# A minibinder against a 2'-5' RNA ligase family protein

The surface covered by this binder was made largely of loops, with several strands and a short stretch of helix alongside. It belonged to a 2'-5' RNA ligase family protein from Streptosporangiaceae.

Target sequence: MREQLPPRGESLDERFRKLKFLTDHWSRPAGPRAYYWYLSFGMSPQLRFLVKQCQESIAFPYYDLIPESGLHLTLDRVAYEGEVTPAHLRSIEAAATRALQDMAPFEISIGSLGGTSGALGFSASPATAIERVRDVLREATLSVCPNAPIKTSEFSPHVTVAYCNSARIPAAQIIEVVERLNKLPPVNVAVAGSVLVLLERRQRAYTWQEIFRIPCEPRHSWPPP

The 63-residue starting minibinder: MTPEERRALVEKLAEDISDFPGATSADVKDVAESYFGDEPDDEEVELLYEALLEEVLERARRR

Structure prediction before any mutation:
């Protein structure tokens, strides 16, 4: 089985600048509902402003803009609906809670628009810190469900802000817009934990039901010696 | 995805790619990857890429 793209050294921005055309994200089959781990992070005023500025500038007819309630960072796939029972989900929750109980809150940087021919989003960094959370949750998942359909592609954490809704769109115009937008500074946000969701694809949107949430523990403090 | 679903998707994607002169195998790979979004399975991506590339090349030969 060949290694999957993109390479870790190529950012979503670098990949996006090479595109010749955009493609219709929604032409894909909807697929079954599935459980996913999402990273929970703060929607600060600075992040809201960055998203608003970017979405106003990319509001072309060929993009479906994602509302604030639809912004998310996917960590991993856990199961297709029907492959796990409520008891499995409770066991996964318990295992993940134990695995994350000592994880301190941290910050990530959101910015640098990029993407694929079908979707435009912000990169989240450092990818290694986010990947560490994914790996901990993956281990917890596999401890309960050894055959979980984990994601096998190279991890490129991101927050999608738009999906392309049309075929045969030349990319040069949106590339120029994105290059200008990427002069804006990225925004730091706090990671608040993780959440397990049941994701459903609608006609031209994704929606999900939050199943349970595992917050980051507050930094443990003991009175100073 | 099923082989039938993949074949239908390949026809649609190949038509879109073929409208752009100078598309390369890297463009074909990008299209295949983008249709899986955040849910790619390396094997599923590779199967779609190979089928798509073959169809794009076949269309180019017919010109």
């Amino acid at each position: 089985m060949r290694e999957q793209l993109p390479p870790r050294g190529e950012s979503l921005d670098e990949r996006f600048r090479k595109l010749k055309f955009l493609t219709d994200h929604w032409s894909r089959p909807a697929g079954p509902r599935a459980y996913y781990w999402y990273l929970s992070f703060g929607m600060s005023p600075q992040l809201r402003f960055l998203v608003k500025q970017c979405q106003e500038s990319i509001a072309f007819p060929y993009y479906d803009l994602i509302p604030e309630s639809g912004l998310h960072l996917t960590l991993d796939r856990v199961a297709y609906e029907g492959e796990v029972t409520p008891a499995h989900l409770r066991s996964i929750e318990a295992a993940a809670t134990r695995a994350l109980q000592d994880m301190a809150p941290f910050e990530i940087s959101i910015g640098s628009l990029g993407g694929t021919s079908g979707a435009l989003g912000f990169s989240a960094s450092p990818a290694t810190a986010i990947e560490r959370v994914r790996d901990v949750l993956r281990e917890a998942t596999l401890s309960v469900c050894p055959n979980a359909p984990i994601k096998t592609s190279e991890f490129s954490p991101h927050v999608t802000v738009a999906y392309c809704n049309s075929a045969r769109i030349p990319a040069a115009q949106i590339i120029e817009v994105v290059e200008r937008l990427n002069k804006l500074p990225p925004v730091n946000v706090a990671v608040a934990g993780s959440v397990l969701v049941l994701l459903e694809r609608r006609q031209r949107a994704y929606t999900w039901q939050e199943i349970f949430r595992i917050p980051c523990e507050p930094r443990h403090s003991w009175p100073p010696p | 995805m099923t082989p039938e679903e993949r074949r239908a998707l390949v026809e649609k994607l190949a038509e879109d790619i073929s409208d752009f002169p100078g598309a390369t195998s890297a463009d074909v790979k990008d299209v295949a990857e983008s249709y899986f979004g955040d849910e790619p399975d390396d094997e599923e991506v590779e199967l779609l890429y190979e089928a798509l590339l073959e169809e794009v090349l076949e269309r180019a030969r017919r010109r």

All structures and outcomes here came from computational prediction, not measurement. Each step made one or two swaps in the binder and was compared with the parent, the best design up to that point.

## Step 1: F20I+D42E

The takeaway for F20I+D42E was that predicted binding deteriorated. Binder loop residue Phe20 had rested against target Phe21, Arg168 and Pro170, and Asp42, in the binder's third helix, against target Ser153. The variant could not be placed reliably. Isoleucine may have been a poor substitute for a broad, flat ring, although the two swaps were not separated.

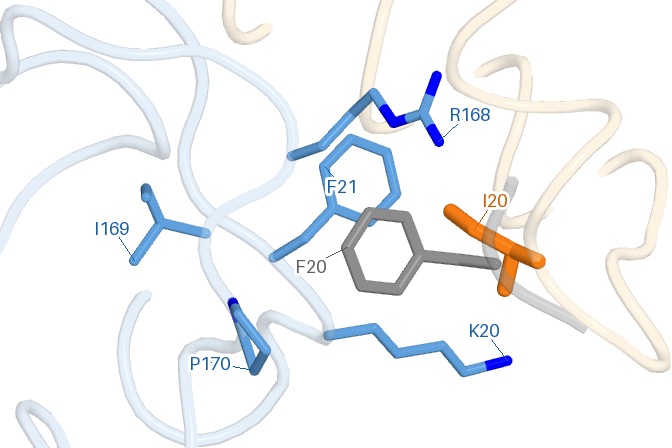
F20I, with the old side chain gray, the new one orange, and target residues including Phe21, Arg168 and Pro170 blue. In every panel, a dashed line is a polar contact in that particular model; some don't hold up in repeat predictions, and the text doesn't count them.

## Step 2: K12T+F20D

Per the model, K12T+F20D probably impaired recognition of the target. Lys12, in the binder's first helix, had only grazed target Ser27, and no dependable complex emerged after the swaps. Exchanging the binder's Phe20 ring for a carboxylate, which is costly to bury, seemed the likelier cause.

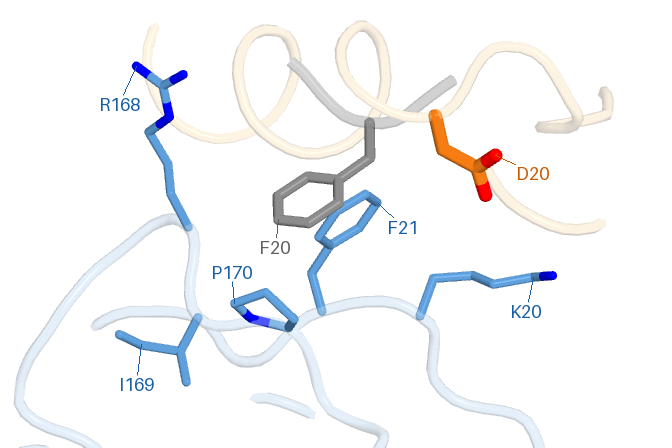
F20D beside target Phe21, Arg168 and Pro170.

## Step 3: S25A+D38A

The S25A+D38A variant was expected to bind more strongly than the parent. Binder position 25, in the second helix, had no lasting contact before or after. In the following loop, Asp38 had hydrogen-bonded to target His158 and, through its backbone, Lys151; the Ala38 backbone bonded to target Tyr36 instead. Binder Glu15 and Asp42 also gained contacts, suggesting a resettled interface. Both swaps were carried forward, their separate contributions unknown.

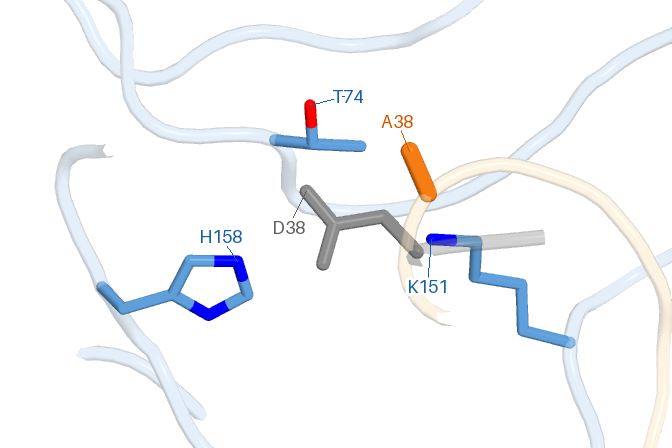
D38A with target Thr74, Lys151 and His158.

## Step 4: F36Y+D41Y

With F36Y+D41Y, predicted target engagement was greatly reduced. Binder Phe36, ending the second helix, had brushed target Arg28, and binder loop residue Asp41 had brushed target Arg77. The variant found no convincing orientation, and such light contacts did not explain so large a loss.

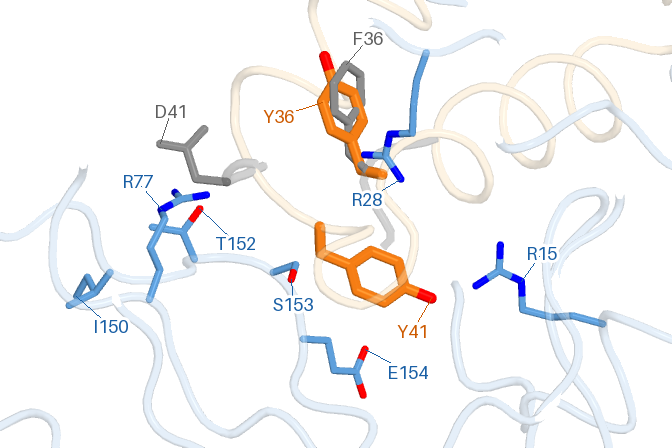
F36Y+D41Y laid onto the earlier design's pose, near target Arg28, Arg77 and Ser153.

## Step 5: P40R

The P40R variant engaged the target less strongly than the parent did in the model. Binder loop residue Pro40 had skimmed target Arg28 and Arg77; arginine skimmed target Arg77 and Ser153, while contacts elsewhere with target Lys20, Thr23 and Arg168 disappeared. Losing proline's rigidity, or bringing positive charge near other arginines, may have unsettled the fit.

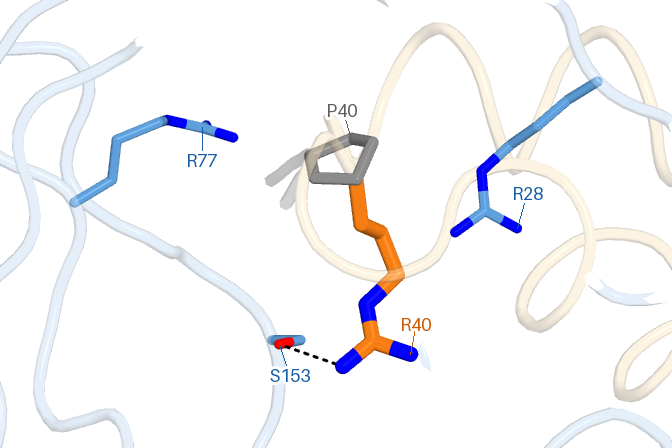
P40R among target Arg28, Arg77 and Ser153.

## Step 6: G37W+A38D

For G37W+A38D, the upshot was improved predicted binding. Binder loop residue Gly37 had scarcely reached the target. Tryptophan lay against target Leu12, Gly115, Thr116, Ala119 and His158, with hydrogen bonds to His158 and Thr160. The binder's restored Asp38 bonded to target Tyr163, replacing alanine's backbone bond to target Tyr36. A large indole filling vacant space was a plausible explanation, though it was not tested alone. Both swaps were kept.

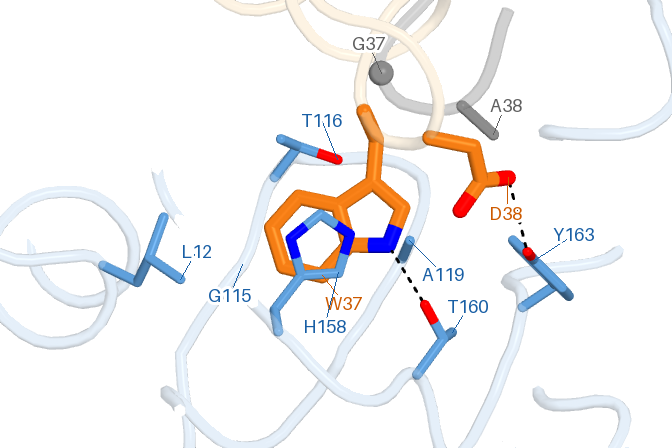
G37W+A38D with target Leu12, Thr116, His158, Thr160 and Tyr163.

## Step 7: S34Y

According to the model, S34Y probably impaired recognition severely. Ser34, in the binder's second helix, had nestled against target Thr116 and hydrogen-bonded to target Ser117. The tyrosine variant had no trustworthy placement, perhaps because the ring was too large for this close approach.

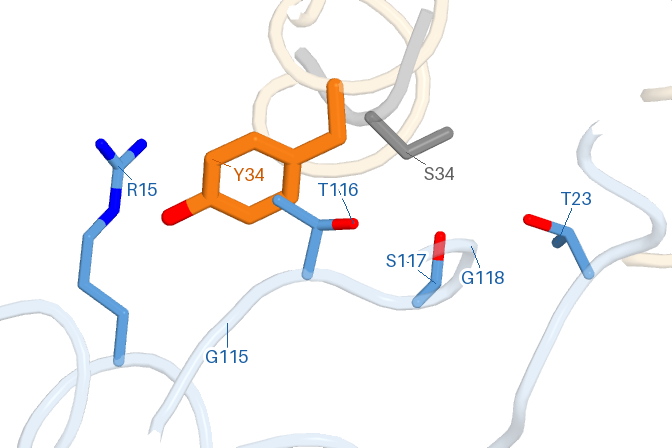
S34Y near target Thr116, Ser117 and Gly118.

## Step 8: S34A

The S34A variant was expected to bind about as well as the parent. Alanine retained contact with target Thr116, lost the bond to target Ser117 and made a backbone hydrogen bond to target Arg28. Together with the tyrosine result, this suggested that small size mattered more than the hydroxyl. The parent kept its serine.

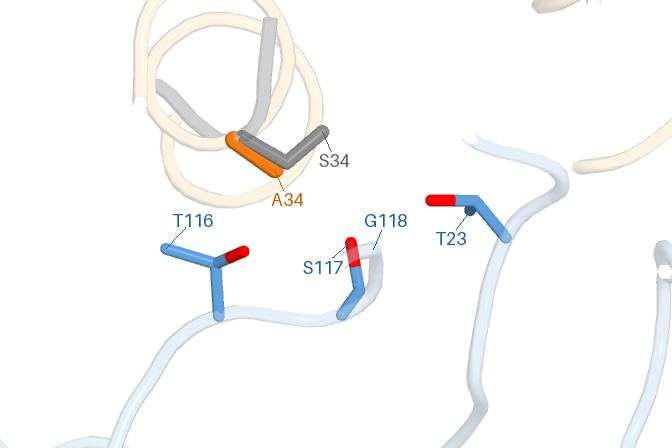
S34A near target Thr23, Thr116 and Ser117.

## Step 9: E33G

The computed effect of E33G was a steep fall in target engagement. Glu33, in the binder's second helix, had formed salt bridges with target Arg8 and Arg15; with glycine, the arrangement of the complex became uncertain. Glycine offered no side chain to these partners and may also have loosened the helix.

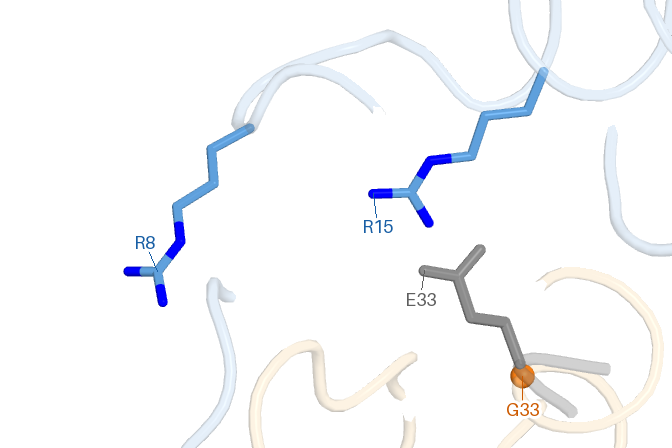
E33G with target Arg8 and Arg15.

## Step 10: I17T+E46D

The I17T+E46D variant was predicted to engage the target far less strongly than the parent. In the binder's first helix, threonine still met target Phe21, as Ile17 had. In its third helix, position 46 lost a faint contact with target Leu5. A smaller, more polar neighbor may have suited the target's ring poorly, but the contacts did not account for the size of the drop.

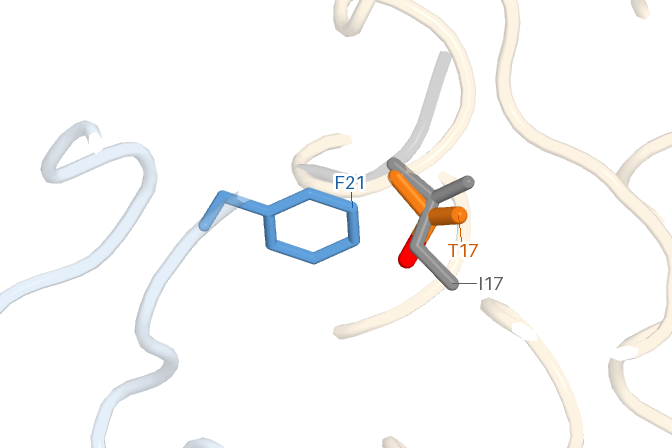
I17T beside target Phe21.

## Step 11: V31H

The takeaway for V31H was that predicted binding deteriorated sharply. Val31, in the binder's second helix, had sat against target Phe21 and Thr23, and the variant could not be positioned with confidence. A larger, polar imidazole probably fitted badly where a compact hydrocarbon had been.

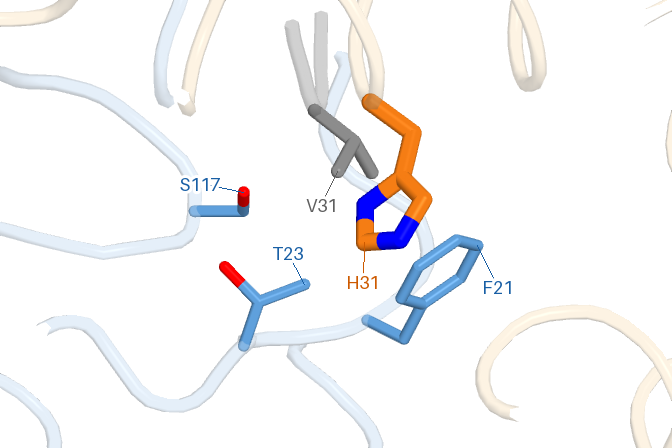
V31H with target Phe21, Thr23 and Ser117.

## Step 12: D41Y

Per the model, D41Y alone probably weakened recognition. Binder loop residue Asp41 had made a backbone hydrogen bond to target Ser153, whereas tyrosine leaned on target Arg77. The new aromatic contact apparently did not repay the disturbance to the loop.

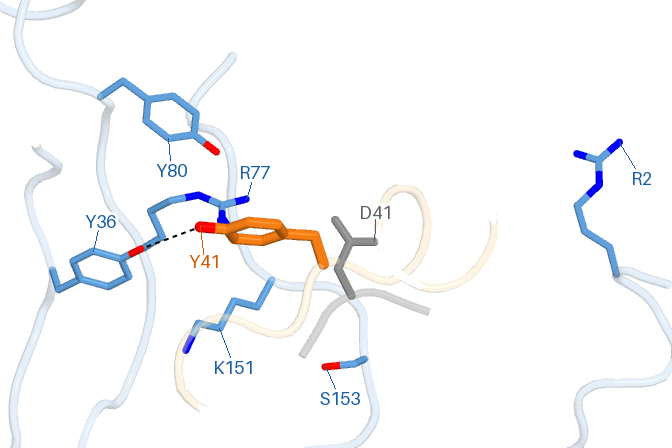
D41Y among target Arg77, Tyr80 and Ser153.

## Step 13: E33Q

The E33Q variant was expected to bind far more strongly than the parent, and it was carried forward. Glutamine replaced the salt bridges to target Arg8 and Arg15 with a hydrogen bond to Arg15, and binder Tyr35 gained contact with target Ser27. Unlike glycine, glutamine preserved reach and helical preference. Its neutral amide may have cost less to strip of water than a carboxylate, though the contacts alone did not explain so large a gain.

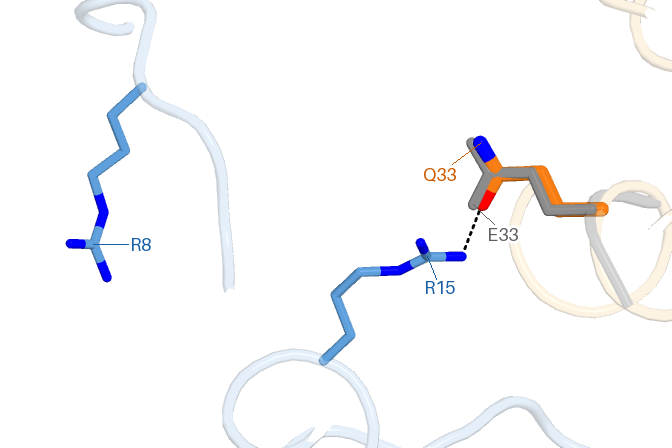
E33Q with target Arg8 and Arg15.

## Step 14: Y35L

With Y35L, modelled target engagement improved, and the swap was kept. Tyr35, in the binder's second helix, had touched target Asp24, His25, Ser27 and Arg28, hydrogen-bonding to the Asp24 backbone. Leucine retained only the His25 and Arg28 contacts, including a backbone bond to the latter. Binder Leu9 now reached target Arg28, and binder Asp30 reached target Arg15 and Thr116. Although some other contacts lapsed, the smaller side chain may have let the helices seat better.

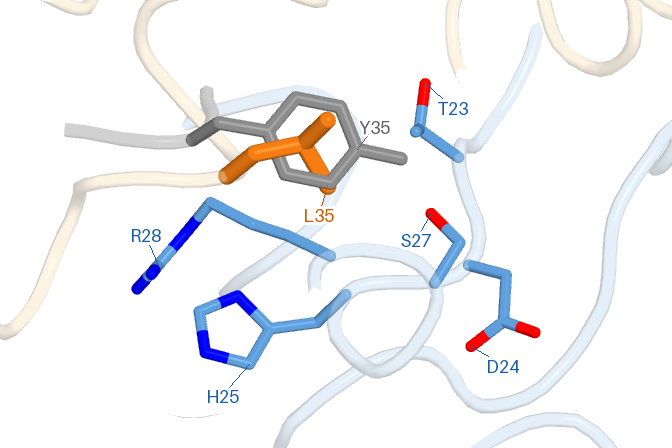
Y35L alongside target Asp24, His25, Ser27 and Arg28.

## Step 15: A23L

In the prediction, the A23L variant engaged the target about as strongly as the parent did. Binder loop residue Ala23 had lightly touched target Lys20 and Phe21, and leucine made fuller contact with Phe21. Binder Asp16 and Asp19 lost contacts with target Arg168, possibly offsetting this. The swap was not retained.

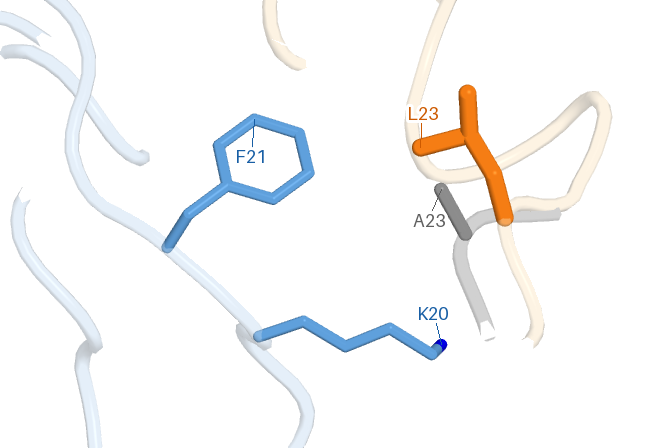
A23L beside target Lys20 and Phe21.

## Step 16: E15D+F36I

For E15D+F36I, the upshot was much poorer predicted binding. Shortening Glu15, in the binder's first helix, removed its salt bridge to target Arg168. Binder Phe36 had by now settled against target Arg28, but isoleucine merely grazed target Ser153. Either the lost charge pair or the lost contact between ring and arginine could have been responsible.

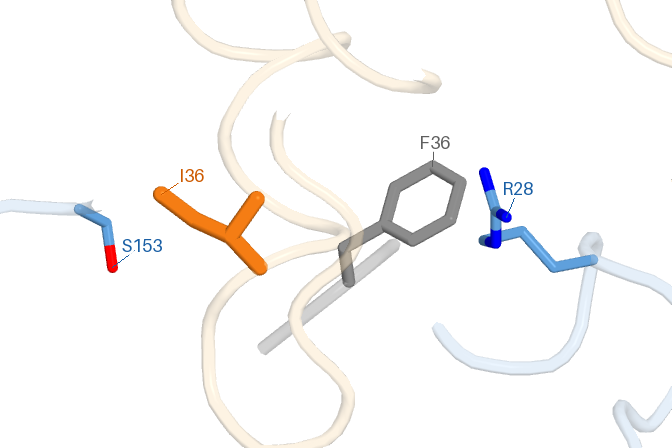
F36I with target Arg28 and Ser153.

## Step 17: L13Y+D19Y

The model indicated that L13Y+D19Y probably impaired recognition greatly. Both sites lay in the binder's first helix. Tyr13 pressed on target Thr23 and Ser27, which leucine had hardly reached, and bonded to the backbone of target Asp24. Binder Tyr19 kept contact with target Arg168 but lacked aspartate's salt bridge. Binder Ser34 also lost its bonds to target His25 and Ser117, so crowding, lost charge pairing or both may have contributed.

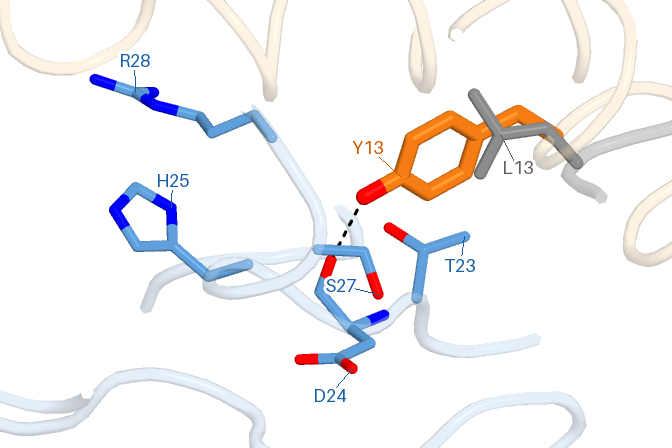
L13Y near target Thr23, Asp24 and Ser27.

## Step 18: D27E

The D27E variant was expected to bind on par with the parent. At this site in the binder's second helix, both acids formed a salt bridge with target Lys20, while packing shifted from target Phe21 to Lys20. The flexible lysine apparently accommodated either length, and the parent was unchanged.

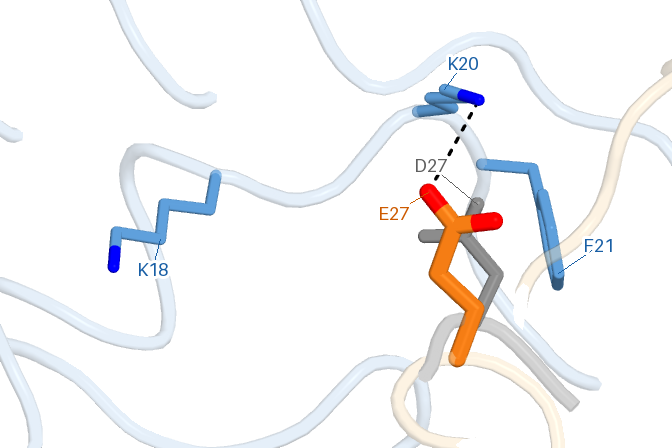
D27E with target Lys18, Lys20 and Phe21.

## The final design

The best design was the variant from step 14, predicted to bind far better than the start. It carried S25A+E33Q+Y35L+G37W, with position 38 back at aspartate.

Final sequence: MTPEERRALVEKLAEDISDFPGATAADVKDVAQSLFWDEPDDEEVELLYEALLEEVLERARRR

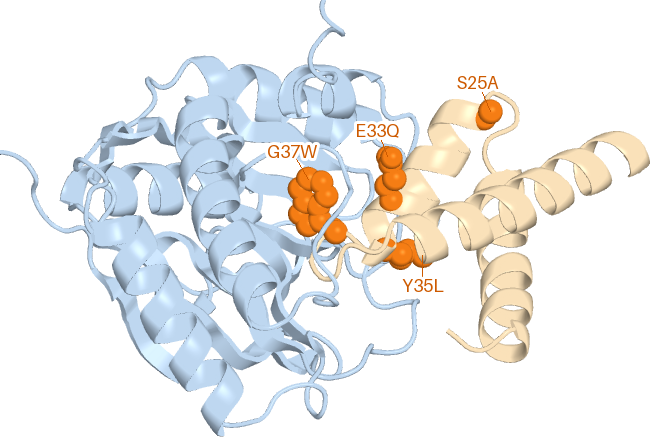
The whole final complex, with the target pale blue, the binder pale orange and side chains that differ from the start as orange spheres.

## What this target wants from a binder

The predictions favored nonpolar binder residues Ile17, Phe20 and Val31 around target Phe21. Binder acids flanked this cluster: Glu15, Asp16 and Asp19 paired with target Arg168, and either acid at position 27 with target Lys20. The favored binder loop set Trp37 among target Leu12, Thr116 and His158, with Asp38 bonding to target His72 and Tyr163.

Along the binder's second helix, single swaps gave the clearest preferences: neutral glutamine at 33, small serine or alanine at 34, and leucine over tyrosine at 35. The predictions disfavored histidine at binder position 31, glycine at 33, tyrosine at 34 or 41, and arginine at 40. Paired swaps suggested, less firmly, avoiding replacement of binder Phe20 and Phe36, added polarity at 17, and loss of the salt bridges to target Arg168.